Engineer: The target is a bacterial transcriptional regulator: MKSQIDALRQLTHELLYLGMDGEPIYADRLYLLNSEVYSQAEALHGEKTGNDDEEAALCVTLLKAYSATIYNHGDKEEKVQEILDRSGKVLGKISDSLLKCQLLVACYGETFDEELAQEAHQIMNGWGDSLTTEQQNISDELQNVENDSYLHANTEL

The starting minibinder is: MRLEEAVAELINEISDENDPRYIEINMEPYEDFSRREKRSIVRHVARWLRRAGIDAPIRVLEALR

Predicted complex (target, then binder):
Amino acid sequence: MKSQIDALRQLTHELLYLGMDGEPIYADRLYLLNSEVYSQAEALHGEKTGNDDEEAALCVTLLKAYSATIYNHGDKEEKVQEILDRSGKVLGKISDSLLKCQLLVACYGETFDEELAQEAHQIMNGWGDSLTTEQQNISDELQNVENDSYLHANTEL
Amino acid sequence: MRLEEAVAELINEISDENDPRYIEINMEPYEDFSRREKRSIVRHVARWLRRAGIDAPIRVLEALR
């Protein structure tokens, strides 16, 4: 499962950062990446895990993958909700860590439940001033999700 | 039209803009998408802009109906 998780994380990153090298985004390339991220997320969705850390890692990976896809399937929301339910259970079982922070932020990006962001900030406050690359990345991601909240409110048509 | 085409067109158009006071996501050409689809398009474009380091305020322009 770890290799499948790693592959999906890499593909999700490629989808999210397409066009950031200054080249135009080509729609056929975006379509292929979007389709492949969705397909790999589907293959992992509903998989059973062997421990709480693996469960949290899978949930983060799936939430981020589905979030990165450009949505055009009606069942995606149901699948995301199932992952959110799994996430809620495992969050109560794991200790404060980078992984827990990553899961809190991923869930916040889907629900905009401010308690999730508050809990993520509490974990980050324990990290001090000199962040690792991964700690900086999740701190930046939380900032981006917080900035997105107004778009959520403004696009509830 | 596919959602990916709309996303690519919008990002490419916005990326060609010079130093705007605010970023405009013009959804007027895409009025035939459902509300759910439009929300997905806007979210992906806005998130892409933030990941690219573009922090200008974002406005969404929709067709009047």

Analyst: All structures and outcomes here are a model's predictions, plausible but untested by experiment.

Engineer: Is the design with binder edits Glu4Ile, Ala46Pro, Arg47Met and Arg51Tyr worse at binding than the starting parent?

Analyst: Yes, it's predicted to be far worse, with no reliable pose. The edits remove side chains that hydrogen-bond to target Asn34, Ser67 and Leu16 and pair with its Asp148. Proline may also distort the second helix.

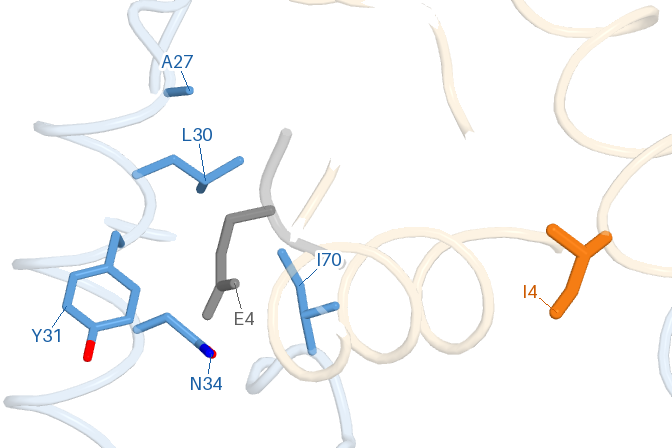
Glu4Ile overlaid on the parent's pose near target Tyr31 and Asn34, with old side chains gray, new ones orange and target residues blue. Here and below, any dashes link polar atoms that lie close in one sampled model; the text counts only contacts that most of the models share.

Engineer: Can I order Glu5Gln, Arg35Gly, Arg50Gln and Glu62Tyr without worrying about losing binding?

Analyst: Yes, predicted binding holds steady, and the parent stays. Gln5 still touches target Ala27, and Gln50 rests against target Asn144. The original Arg35, Arg50 and Glu62 only graze the target, so there is probably little to lose.

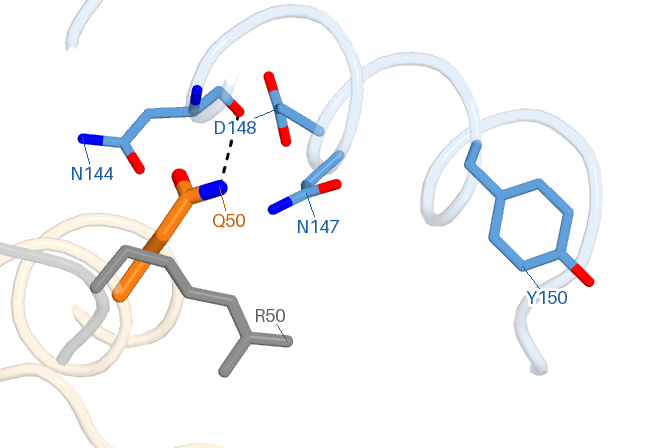
Arg50Gln near target Asn144, Asn147 and Asp148.

Engineer: How do Arg2Leu, Leu3Phe, Glu5Asp and Arg36Met affect the thermodynamic favourability of binding?

Analyst: It falls sharply in the model. Leu2 and Phe3 keep their neighbours and Asp5 loosens from target Ala27. Uncharged Met36 loses the salt bridge to target Glu77, a plausible cost, and hydrogen bonds to the backbone of target Thr69 and Leu16 also vanish.

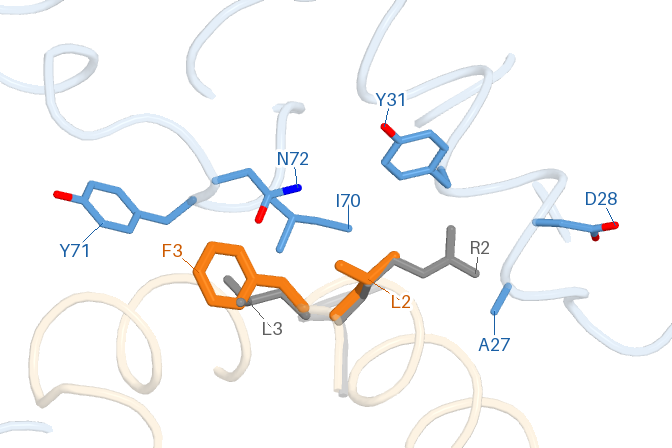
Leu3Phe and Arg2Leu near target Tyr31, Ile70 and Tyr71.

Engineer: Is the design with Ser40Asn, Arg50Val and Arg51Asn an upgrade or a downgrade?

Analyst: A large predicted downgrade, without a dependable pose. The parent's Ser40 and Arg51 hydrogen-bond to the backbone of target Tyr71 and Leu16, respectively. Asparagine may be too bulky for the first site and too short for the second.

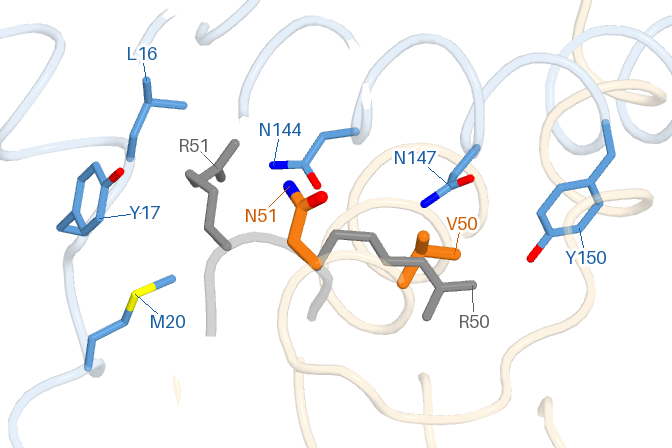
Arg51Asn and Arg50Val overlaid on the parent's pose near target Leu16, Tyr17 and Asn144.

Engineer: Would Arg35Pro, Arg36Asp, His44Ile and Trp48Arg hurt how this binder sticks?

Analyst: Yes, they're predicted to hurt badly, leaving the pose uncertain. Trp48 normally covers target Gly19, Met20 and Ile25, a nonpolar patch ill suited to arginine. His44's hydrogen bonds are forfeited too, and Asp36 could repel target Glu77.

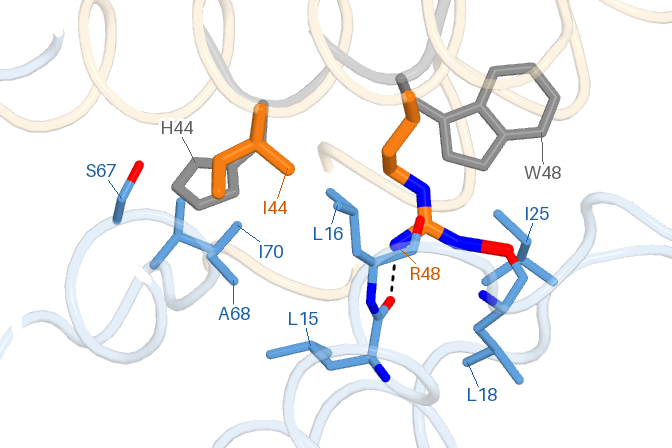
Trp48Arg and His44Ile near target Leu18, Ile25 and Ile70.

Engineer: Does the design with Ile11Val, Arg36Lys and His44Phe bind worse than the parent?

Analyst: No, the predictions are comparable, so the parent stays. Val11 still meets target Ile25, and Lys36 keeps the bridge to target Glu77. Phe44 trades backbone hydrogen bonds at target Ser67, Ala68 and Thr69 for hydrophobic contact with its Leu15 and Ile70.

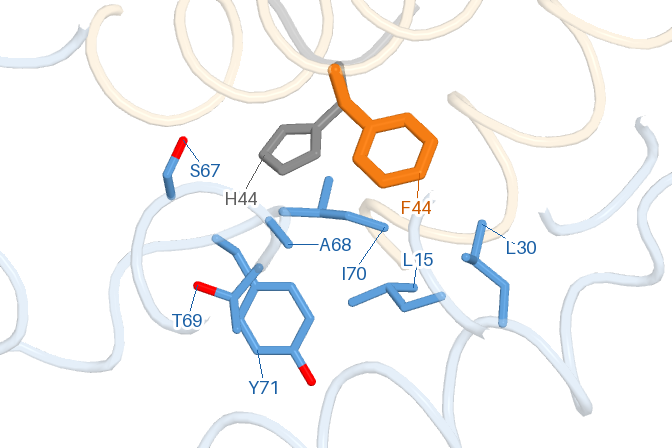
His44Phe near target Leu15, Ser67 and Ile70.

Engineer: Can I safely order Glu4Asp, Ile11Leu, Arg36Met and Val42Ala?

Analyst: No, binding likely drops steeply. The shorter Asp4 hydrogen-bonds to target Tyr71 instead of Asn34, and Met36 leaves target Glu77 altogether. Either could matter more than Leu11, which still meets target Ile25, or position 42, which was already marginal.

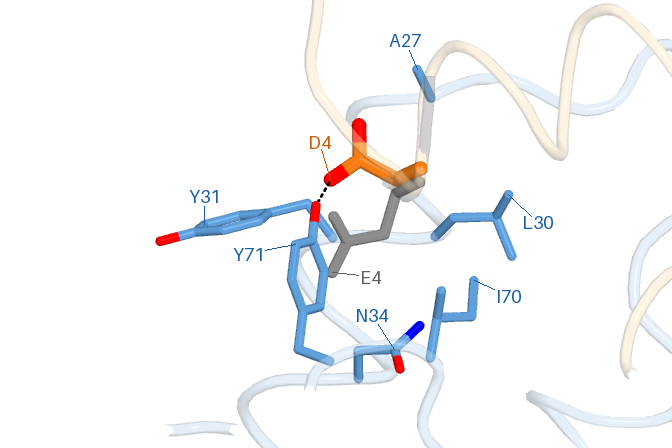
Glu4Asp near target Asn34 and Tyr71.

Engineer: What do Arg36Lys, His44Phe and Ala46Val do to the favourability of binding?

Analyst: It's predicted to rise, and this becomes the parent. Lys36 and Phe44 make the same contacts as before, while Val46 offers target Leu151 more hydrophobic surface than alanine does. That may help, but this design also keeps Ile11, unlike the earlier one with Phe44, so credit is uncertain.

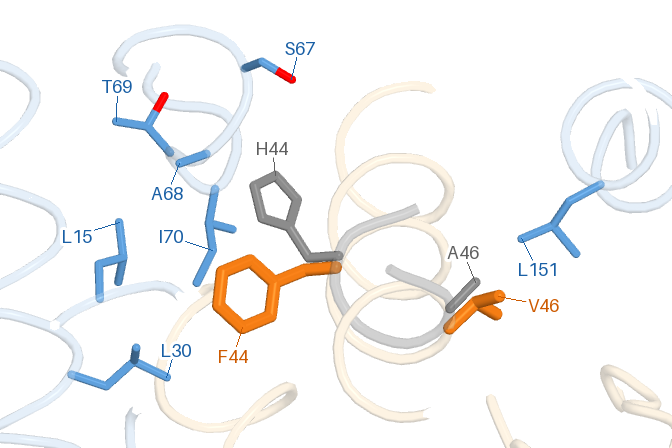
His44Phe and Ala46Val near target Leu15, Ile70 and Leu151.

Engineer: Upgrade or downgrade with Ala8Trp, Arg39His, Arg51Met and Glu62Val?

Analyst: A major downgrade in the model. Met51 preserves the packing but cannot hydrogen-bond to target Leu16's backbone. Bulky Trp8 loses target Ala27 and may displace the first helix, since Glu4's bond to target Asn34 also goes. New contacts with target Leu157 don't appear to compensate.

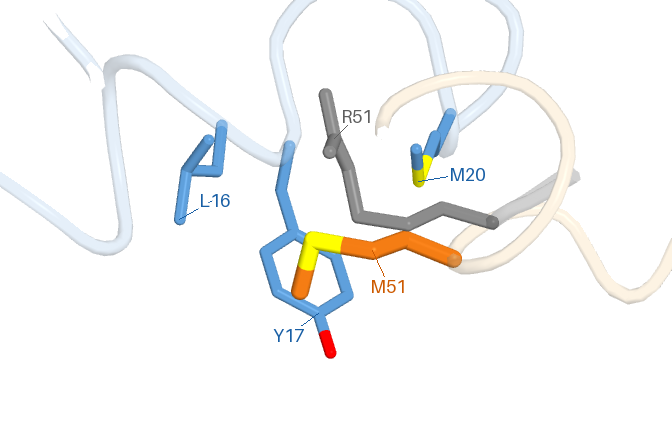
Arg51Met near target Leu16, Tyr17 and Met20.

Engineer: Would Arg2Glu, Glu4Arg, Arg43Leu and Arg51Ala weaken the binder's hold?

Analyst: Yes, severely, by prediction, and no convincing pose emerges. Two charges reverse beside target Tyr31, Leu43 cannot hydrogen-bond to target Ser67, and Ala51 is probably too small to cover target Leu16, Tyr17 and Met20.

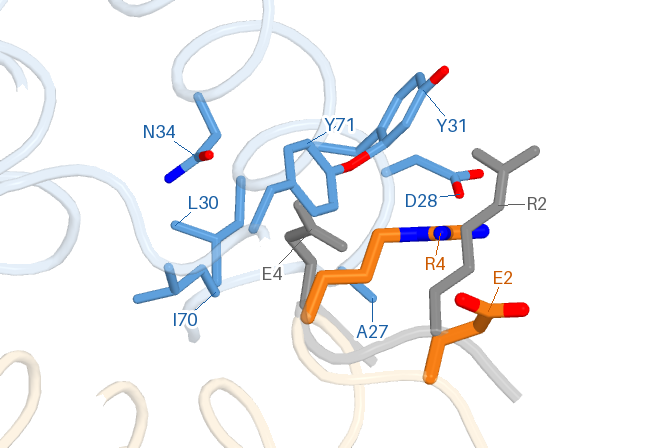
Glu4Arg and Arg2Glu near target Asp28, Tyr31 and Asn34.

Engineer: Is the design with Glu4Asp, Ala8Lys, Asn12Phe and Arg47Val a poorer binder than the parent?

Analyst: Yes, far poorer in the prediction. Asp4 again misses target Asn34, and Lys8 only brushes target Ile25 and Ala27. Phe12 and Val47 give up hydrogen bonds to target Ile25 and Ser67, respectively, which their nonpolar side chains cannot make.

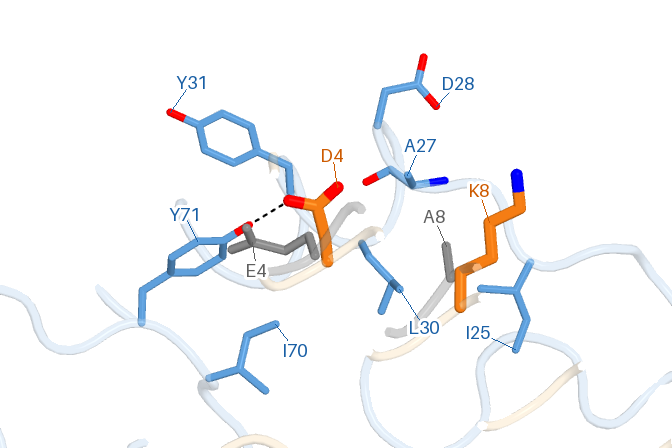
Glu4Asp and Ala8Lys near target Ile25, Ala27 and Tyr71.

Engineer: Can I order Arg39Ala, Leu49Ala and Leu64Asn and expect to keep binding?

Analyst: No, it likely drops. Ala39 touches target Glu156, and neither leucine has steady target contact, so direct contacts explain little. Shrinking Leu49 might loosen the binder's own core, which could account for lost packing on target Ala27, Tyr31 and Tyr71.

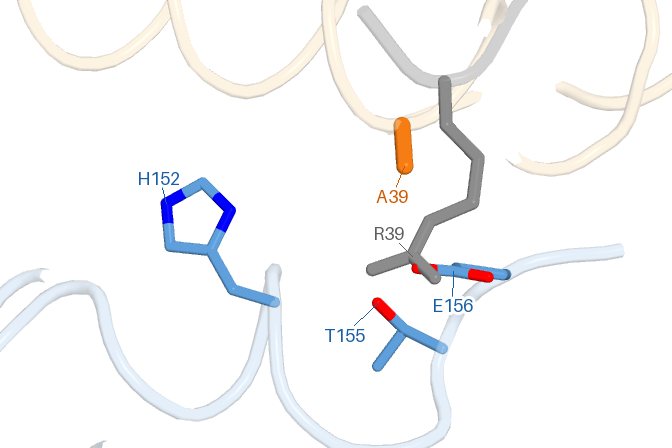
Arg39Ala near target His152, Thr155 and Glu156.

Engineer: How does the favourability of binding respond to Glu37Tyr, Phe44Ile and Arg51Ile?

Analyst: The computed favourability plunges, and the pose is unresolved. Tyr37 alters a contact with target Tyr71, Ile44 may fill the space by target Leu15 and Ile70 less well than a ring, and Ile51's side chain cannot hydrogen-bond to target Leu16.

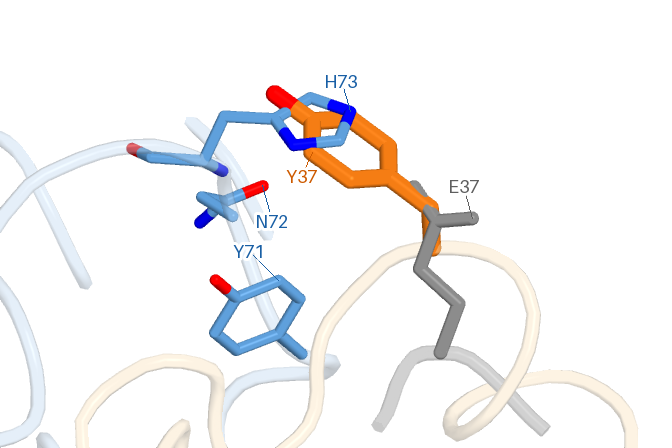
Glu37Tyr overlaid on the parent's pose near target Tyr71, Asn72 and His73.

Engineer: Do Ser15Ala, Glu28Asp and Arg39Ala make an upgrade or a downgrade?

Analyst: Neither; the model sees a sideways move, and the parent stays. Binder positions 15 and 28 make no lasting target contact, and position 39 only skims the target's tail with either side chain. Arg39 looks dispensable.

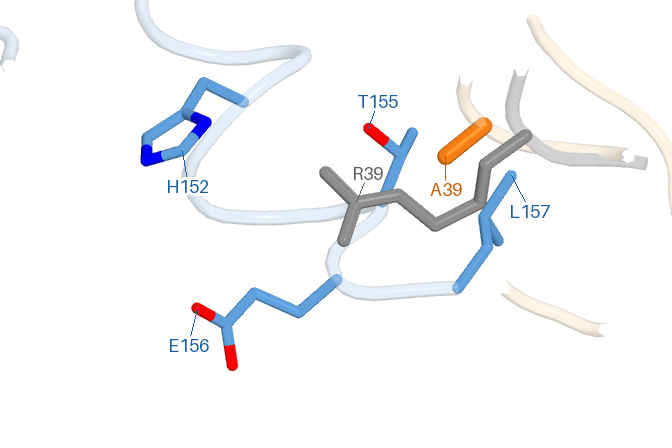
Arg39Ala near target Thr155, Glu156 and Leu157.

Engineer: Would Leu3Pro, Glu5Asp, Glu17Leu and Leu64Asn hurt binding?

Analyst: No, they should actually help, according to the model, and this becomes the parent. Pro3 keeps target Tyr71 but loses Ile70, Asp5 eases away from target Ala27, and the other two lie outside the interface. Contacts don't explain the gain, though proline often suits a helix's start.

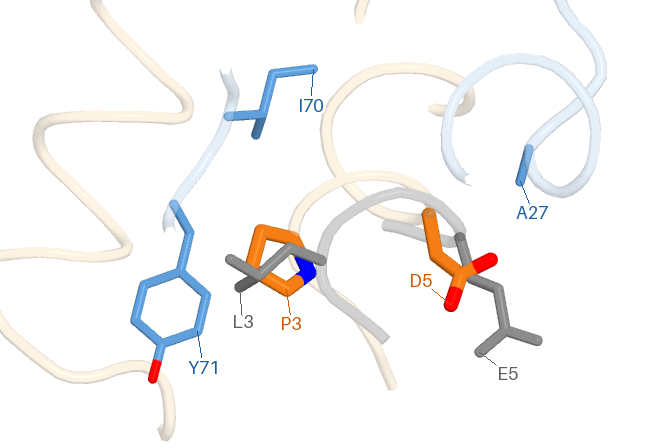
Leu3Pro and Glu5Asp near target Ala27, Ile70 and Tyr71.

Engineer: Is the design with Ile11Ala, Met27Val and Arg39Ala worse than this parent?

Analyst: Yes, it's predicted to be worse. Ala11 scarcely reaches target Ile25, and packing on target Ala68, Tyr71 and His152 fades elsewhere. Lost hydrophobic bulk at 11 is a reasonable suspect, as Ala39 was tolerated earlier, though Val27 could act indirectly from outside the interface.

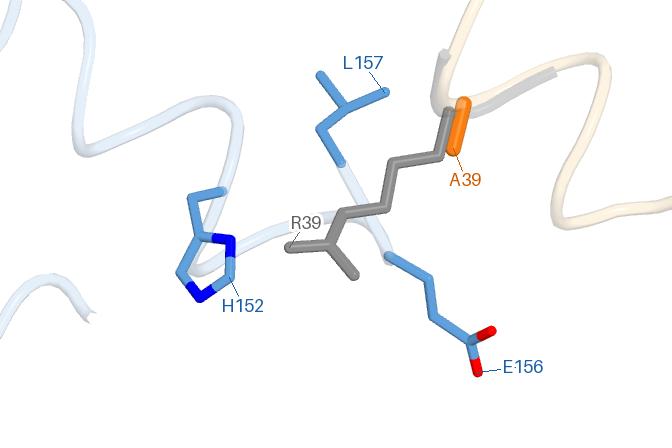
Arg39Ala near target His152, Glu156 and Leu157.

Engineer: Can I order Asn12Tyr, Ser40Lys, Ala52Leu and Ile58Leu without risking binding?

Analyst: No, expect a large predicted loss. Tyr12 abandons target Pro24 and Ile25, while Lys40 swaps a hydrogen bond to target Tyr71 for likely repulsion from target Lys76. Leu52 still meets target Met20, but Leu58 loses the backbone bond to target Tyr150 and packing on its Leu151.

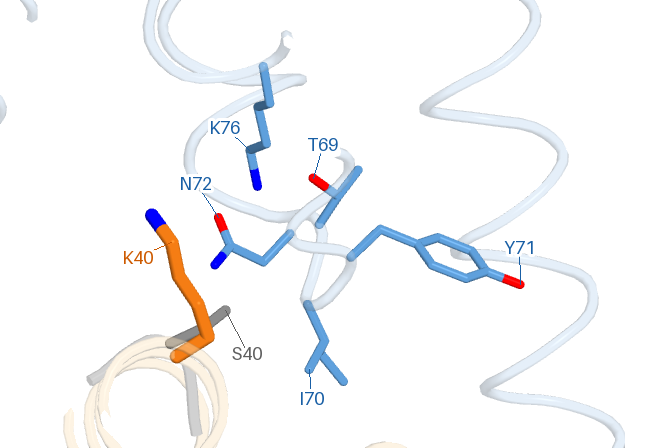
Ser40Lys near target Tyr71 and Lys76.

Engineer: How is binding favourability affected by Ala8Tyr, Asn12Ile, Val46Tyr and Arg47Ser?

Analyst: It goes far down in the model. Tyr8 adds contact with target Tyr26, and Tyr46 hydrogen-bonds to target Asp148 but leaves its Leu151 and His152. Ile12 and Ser47 disengage, forfeiting bonds to target Ile25, Ser67 and Gly109, which probably outweighs the additions.

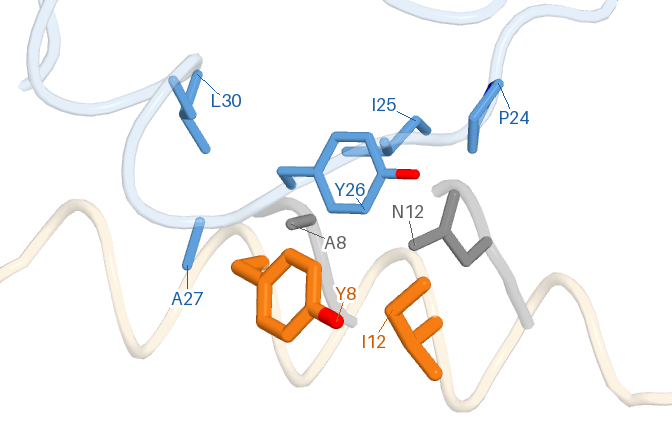
Ala8Tyr and Asn12Ile near target Pro24, Ile25 and Ala27.

Engineer: Which design is best overall?

Analyst: The one carrying Leu3Pro, Glu5Asp, Glu17Leu, Arg36Lys, His44Phe, Ala46Val and Leu64Asn. It's predicted to bind better than the start, with a confidently modelled interface: MRPEDAVAELINEISDLNDPRYIEINMEPYEDFSRKEKRSIVRFVVRWLRRAGIDAPIRVLEANR

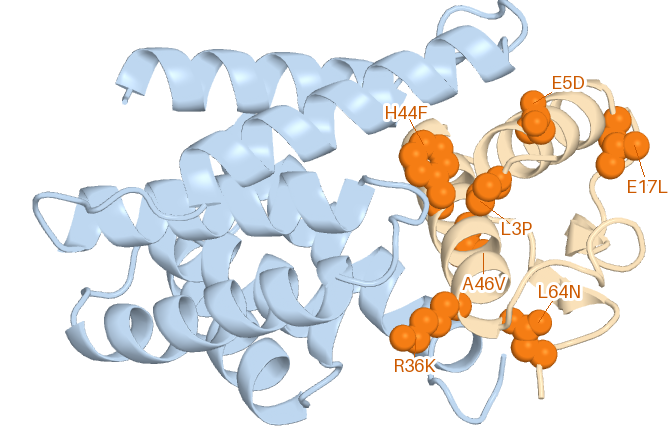
The final complex, with the target pale blue, the binder pale orange and side chains that differ from the start as orange spheres.

Engineer: What does this target want from a binder?

Analyst: The predictions favor hydrophobic packing framed by well-placed polar groups, though edits come in groups, so individual roles are inferred. On the first helix, that means Glu4 reaching target Asn34, a small Ala8 and a larger aliphatic residue at 11 against target Ile25, and Asn12 bonding to that residue's backbone.

On the second helix, they favor a positive charge at 36 for target Glu77, a small Ser40 for target Tyr71, a ring such as Phe44 by target Ile70, and Val46 on target Leu151, which Ile58 also touches. Trp48 covers target Met20 and Ile25, Arg43 and Arg47 bond to target Ser67, and Arg51 both packs against and bonds to target Leu16.

They argue against bulk at 8, lysine at 40, losing the charge at 36, and replacing Glu4, Asn12, Arg47 or Arg51. Peripheral binder positions such as 15, 28 and 39 look freer to vary.